How does a protein grip a surface that mixes greasy side chains, exposed backbone and charges of both signs? That is the problem posed by this site on an mRNA interferase from Hyphomicrobiales, and our binder is a nanobody. All the structures and binding effects we will discuss are computed predictions, and none is measured in a laboratory.

Here is the target: MTRPIGGRPLAAKPGDYCPEAGDVIWIDLDPTLGHEQSGRRPAIVVSPRSYNAVAGLCVICPITSRVRGYPFEAVLPEGASVRGVVLADQPRSISWEKRPIMPAGRAPDALLTEVRERLAALLGIE

And here is the starting nanobody: QVQLVESGGALVQPGGSLRLSCAASGRSISTYEMRWYRQAPGKEREWVAYISKDGKSKLYEDSVKGRFTISRDDARNTVYLQMNSLKPEDTAVYYCAASRLRRGYAGNYWGQGTQVTVSS

Modelled complex:
Amino acid sequence: MTRPIGGRPLAAKPGDYCPEAGDVIWIDLDPTLGHEQSGRRPAIVVSPRSYNAVAGLCVICPITSRVRGYPFEAVLPEGASVRGVVLADQPRSISWEKRPIMPAGRAPDALLTEVRERLAALLGIE
Amino acid sequence: QVQLVESGGALVQPGGSLRLSCAASGRSISTYEMRWYRQAPGKEREWVAYISKDGKSKLYEDSVKGRFTISRDDARNTVYLQMNSLKPEDTAVYYCAASRLRRGYAGNYWGQGTQVTVSS
């Protein structure tokens, strides 16, 4: 019983990926009760890499092209490779080590800030 | 609390233009995100346009992109929707909404709406 907590198969090699806050990724999300988004979709990583690397997990918020005008939607900037809004009231913890994910660039720092502000409002954090 | 009154709705011909105004009172809109929605008869209210608090970020529903422009004039406490190349499917009651994210759930303040009718 000498395997460290969070131990993983071979350390990352060139081209291996560990999510960082502000990264956009494509990921398959499981179907959920209430018909939340399912299938392959983009998401923004909101947890810092210092947590993500150690835990093998990350917290994401999904991105959707279906805009409802809901105030917890954080608007993606013009010209972004992914169009729509971040659903900042639907954070999920996922295993980026156990799920197939594909990096899809980085969001501007301003967008990450907007998402985190909405998360703070959701959680009652000032 | 902020109170919103829309105006400028009218009957226009297809291809025409119209400018809606949303006058706010009670509070400055400078700390609010502003949106336009519309509701056609028998349909659910749908989002149309968004403008951020500082006016630098805008977003449009796909069917109006390139035809509609949202803008804000915080000094006049007013939001506008410029609607060009109007089509019959744009016929609806148009609503302005203001929201400010704070301490859990953000609520919308709604106007009473203004009717836009596009027909020959």

Numbering is sequential along each chain, without an antibody scheme. At the outset, the nanobody's framework residues Tyr37 and Trp47 meet the target loop around Gly69. Of its binding loops, CDR1 reaches target Gly69 and Arg118, CDR2 covers Val67 and Val75, and CDR3 spans Pro71 to Glu126.

## Round 1: S57T and L101I

Ser57 in CDR2 has no steady contact, while Leu101 in CDR3 rests against target Phe72, Arg118 and Ala121. Changing both is computed to be favorable, and this design becomes the current lead.

Thr57 brushes the target from Val75 to Glu78, and Ile101 sits against Pro71 and Arg118. CDR3 loses other contacts, including Arg103's salt bridge to target Glu126. The beta-branched side chains may fit better, but we cannot divide the credit.

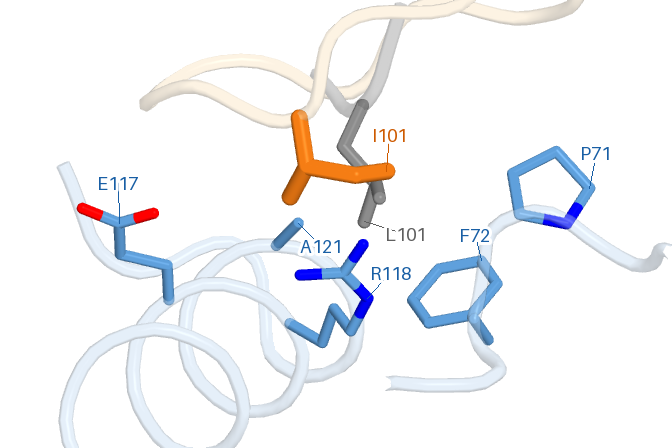
L101I is shown with the old side chain gray, the new one orange, and target Pro71, Phe72, Glu117, Arg118 and Ala121 blue. These views use one predicted model apiece and draw its polar contacts as dashes; the text goes by what most predictions agree on, which may be fewer bonds.

## Round 2: E33D and T57Y

Glu33 in CDR1 forms a salt bridge with target Arg118, near the like charge of Glu114, and Thr57 skims the stretch around target Pro77. The calculation disfavors this pair.

Asp33 keeps the bridge and Tyr57 leans on Pro77, so the contacts offer no clear explanation.

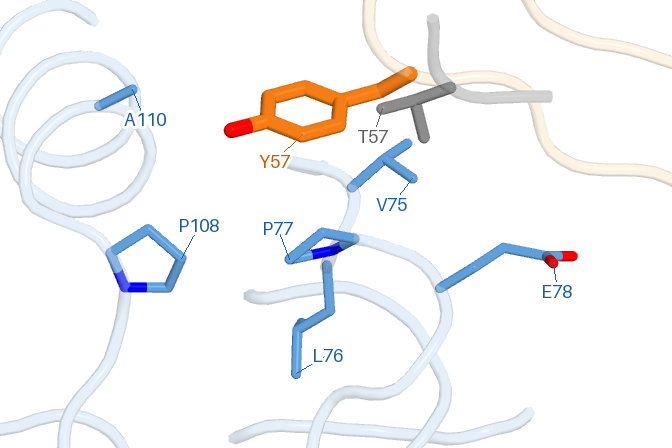
T57Y appears beside target Val75, Leu76, Pro77 and Glu78.

## Round 3: R35S and T57V

Arg35 in CDR1 lies against target Gly69 and hydrogen-bonds to its backbone, while Thr57 makes only glancing contact. These changes are computed to be strongly unfavorable.

No reliable binding arrangement emerges. Serine may be too short to reach the loop, though valine could contribute.

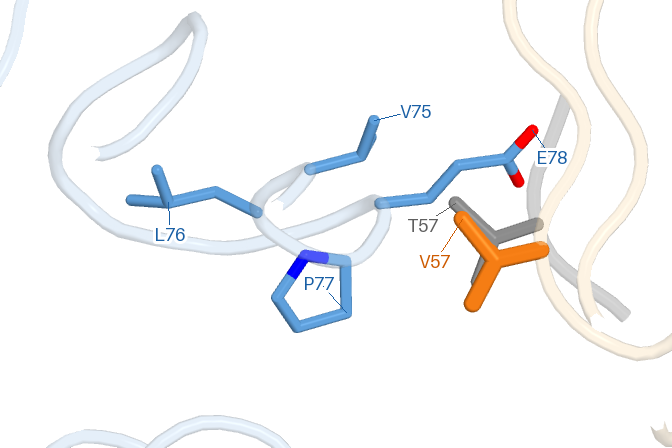
T57V is shown with target Val75 through Glu78.

## Round 4: K56Y and K58R

Both of these CDR2 lysines graze target Glu78. Replacing them is computed to be neutral, and the current lead stays.

Tyr56 has no steady partner and Arg58 still grazes Glu78, suggesting that these fringe contacts matter little.

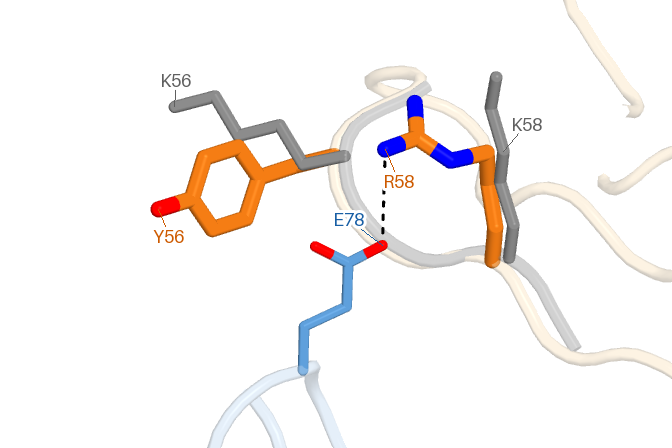
K56Y and K58R appear with target Glu78.

## Round 5: E33G and I101L

Both positions meet target Arg118, Glu33 through charge and Ile101 through packing that extends to Pro71. The combination is strongly disfavored by the calculation.

The nanobody cannot be placed with confidence. Since the starting design accommodates Leu101, the lost salt bridge or glycine's flexibility is the likelier cause.

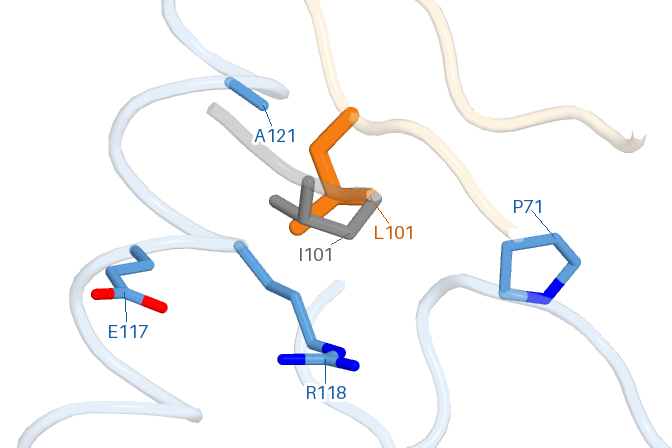
I101L is shown among target Pro71, Glu117, Arg118 and Ala121.

## Round 6: Y50L and R103H

Tyr50 in CDR2 covers target Val75, and Arg103 in CDR3 lies along target Glu126. Here the computed effect is strongly unfavorable.

With no dependable model of the complex, we cannot tell whether losing the tyrosine ring or the long cation matters more.

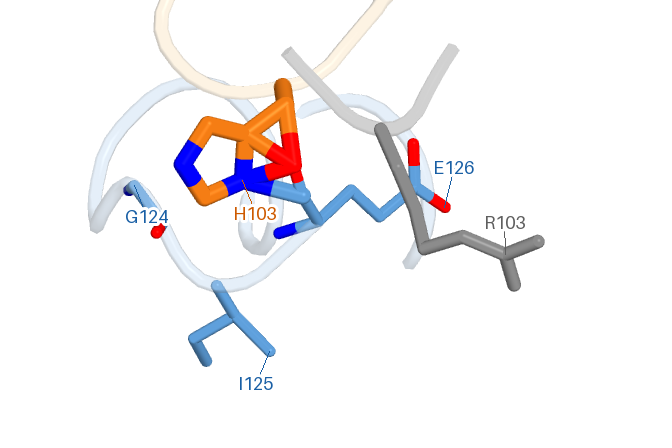
R103H appears near target Gly124, Ile125 and Glu126.

## Round 7: Y50F and K56Y

Again we start from Tyr50 against target Val75, now with Lys56 just reaching target Glu78. The calculation sees essentially no difference, so neither change is kept.

Phe50 still covers Val75, and Tyr56 makes no lasting contact. The hydroxyl at position 50 appears dispensable.

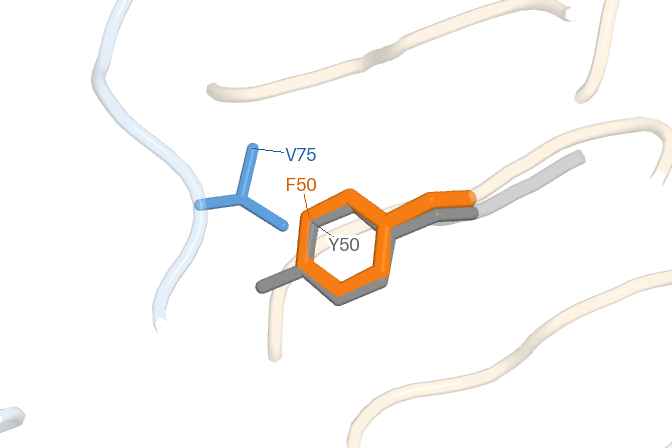
Y50F is shown beside target Val75.

## Round 8: R35G and R103G

Arg35 holds target Gly69, while Arg103 meets target Glu126. Removing both side chains is strongly disfavored by the calculation.

The predicted placement becomes uncertain, plausibly because glycine both gives up contacts and loosens the backbone.

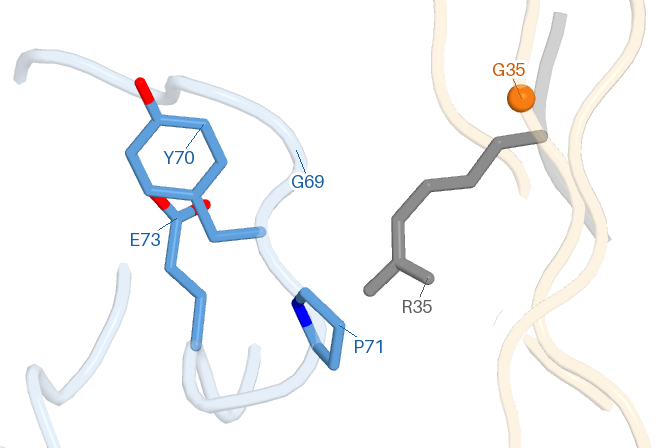
R35G appears with target Gly69, Tyr70, Pro71 and Glu73.

## Round 9: K53Y and R103K

Lys53 in CDR2 makes a salt bridge with target Glu114, and Arg103 rests on target Glu126. The computed result is about even, leaving the current lead in place.

Both new residues merely brush those partners. Meanwhile, Arg35 gains a hydrogen bond to the backbone of target Tyr70, and binder Arg102 settles against target Glu117, perhaps offsetting the losses.

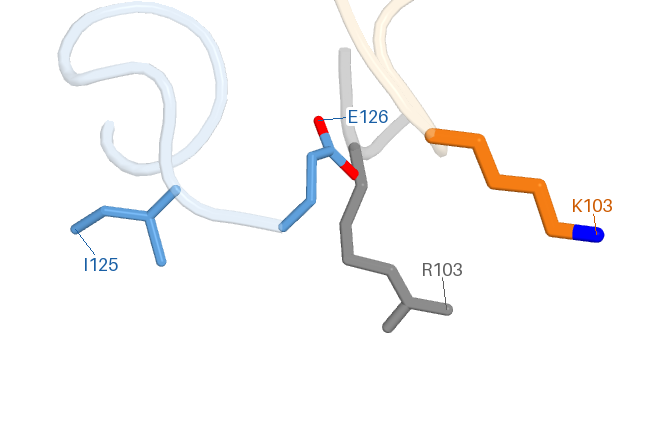
R103K is shown with target Ile125 and Glu126.

## Round 10: R35N and K58H

Arg35 bonds to the backbone of target Gly69, and Lys58 lightly touches target Glu78. This pair is computed to be unfavorable.

Asn35 scarcely reaches Gly69 and His58 has no steady contact, although binder Tyr37 gains a hydrogen bond to the backbone of target Arg68. Asparagine probably lacks the necessary length.

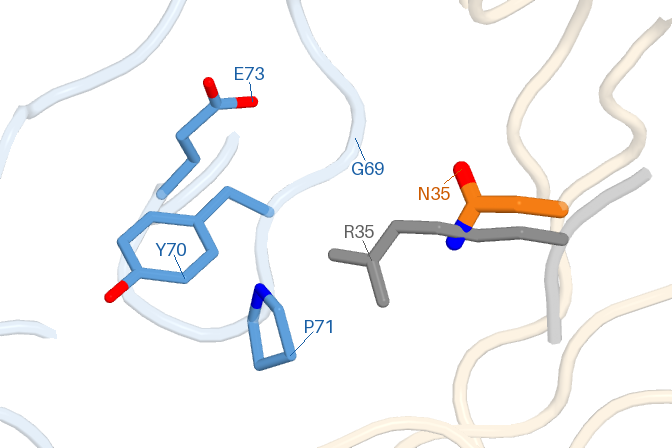
R35N appears beside target Gly69, Tyr70, Pro71 and Glu73.

## Round 11: R35K and L59V

Arg35 both bonds to and presses against target Gly69, while Leu59 in CDR2 spans target Val67 and Val75. The calculation strongly disfavors these changes.

Lys35 keeps the hydrogen bond but loses the packing, and Val59 reaches only Val75. Lost packing may outweigh a new salt bridge from binder Lys53 to target Glu117.

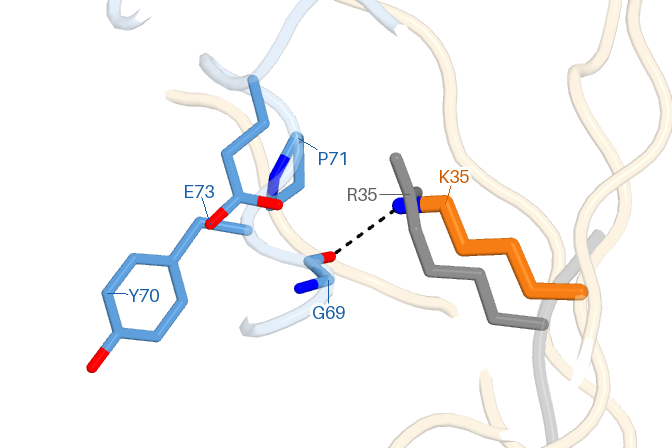
R35K is shown near target Gly69, Tyr70, Pro71 and Glu73.

## Round 12: Y50L and K58V

Tyr50 sits on target Val75, with Lys58 at the edge of target Glu78. Together, the replacements are computed to be strongly unfavorable.

Leu50 still meets Val75, but Val58 has no steady partner, and binder Ser99 loses its packing against target Pro71. Since phenylalanine is tolerated, position 50 may need a flat ring, although leucine is never tested alone.

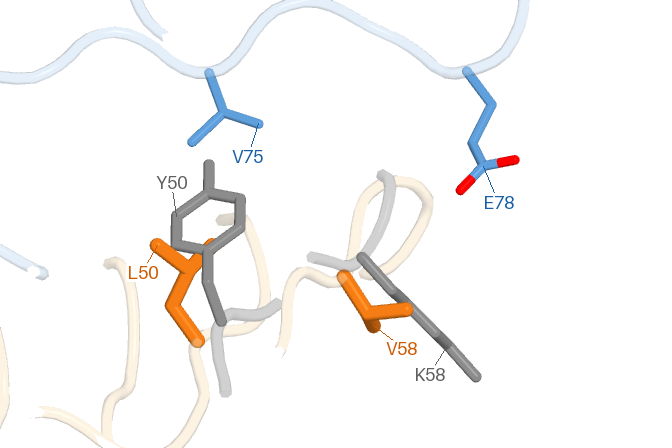
Y50L and K58V appear with target Val75 and Glu78.

## Round 13: E33Q and N108L

Glu33 pairs with target Arg118, and Asn108 in CDR3 grazes target Pro71. This design is disfavored by the calculation.

Gln33 offers Arg118 a neutral hydrogen bond, while Leu108 nestles against Pro71. The added packing may not repay the lost charge attraction.

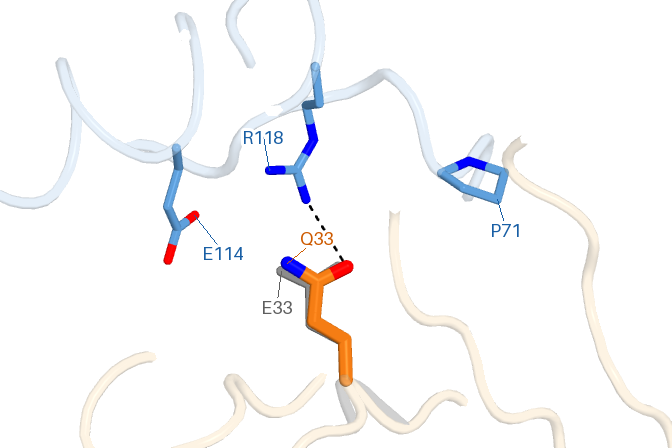
E33Q is shown with target Pro71, Glu114 and Arg118.

## Round 14: S99D and R102G

Within CDR3, Ser99 lies against target Pro71, and Arg102 just reaches target Ala121. The calculation favors this pair, and both changes enter the current lead.

Asp99 stays on Pro71, and Gly102 brushes target Glu117 and Ala121. Ile101 adds packing with target Phe72, and Arg103 gains a backbone hydrogen bond to Glu117. The loop seems to settle closer, through either change or both.

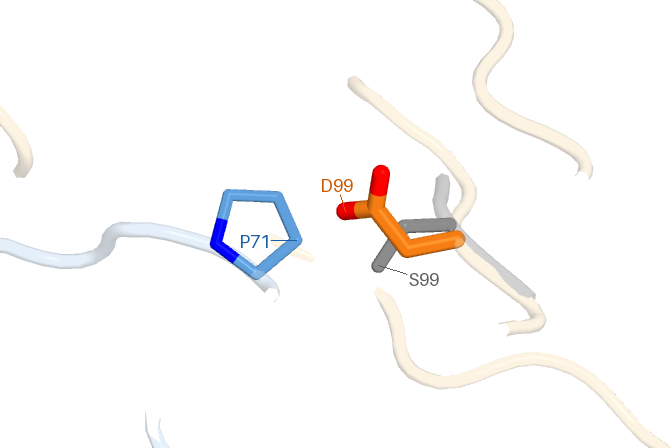
S99D appears beside target Pro71.

## Round 15: K56T and G102S

Lys56 skims target Glu78, while Gly102 lightly touches target Glu117 and Ala121. These changes are computed to be favorable, and both are kept.

Thr56 has no steady contact, but Ser102 presses against Glu117. Binder Thr57 now rests on target Pro77, and Arg103 on target Ala120. A snugger fit in either loop could explain the gain.

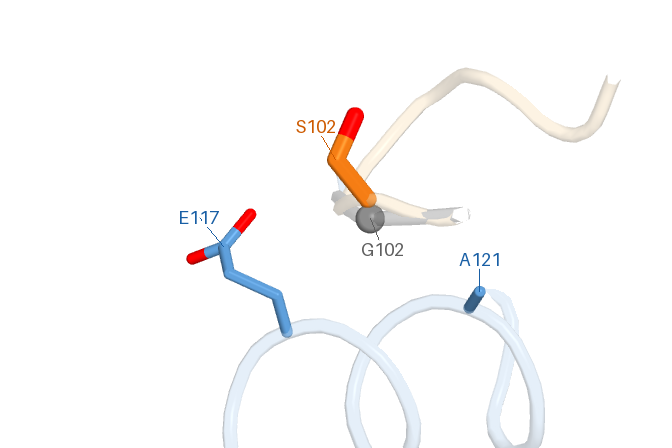
G102S is shown with target Glu117 and Ala121.

## The resulting design

The best design overall carries K56T, S57T, S99D, L101I and R102S. The calculation strongly favors it over the start, and its interface is confidently predicted.

Here is its sequence: QVQLVESGGALVQPGGSLRLSCAASGRSISTYEMRWYRQAPGKEREWVAYISKDGTTKLYEDSVKGRFTISRDDARNTVYLQMNSLKPEDTAVYYCAADRISRGYAGNYWGQGTQVTVSS

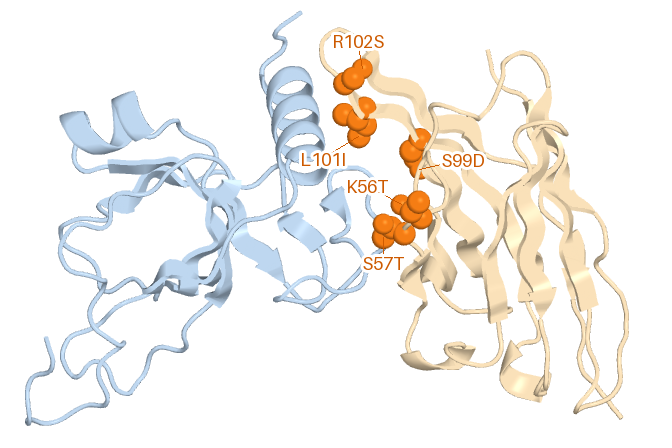
The final complex shows the target in pale blue and the binder in pale orange, with side chains that differ from the start as orange spheres.

So what does this target want? The predictions favor Arg35, Tyr37 and Trp47 against the target's Gly69 loop, an aromatic ring at position 50 over target Val75, and Leu59 spanning target Val67 and Val75. They also favor Glu33 opposite target Arg118.

In CDR3, they favor Asp99 and Ile101 around target Pro71, a small residue at 102 beside target Glu117, and a long cation at 103, where arginine ends up salt-bridged to Glu117. Thr57 suits target Pro77, while binder positions 53 and 56 appear more forgiving.

Because the changes come in pairs, each preference is an inference. Still, the predictions argue against replacing Arg35, shortening or neutralizing Glu33, trimming Leu59, or giving up the ring at position 50.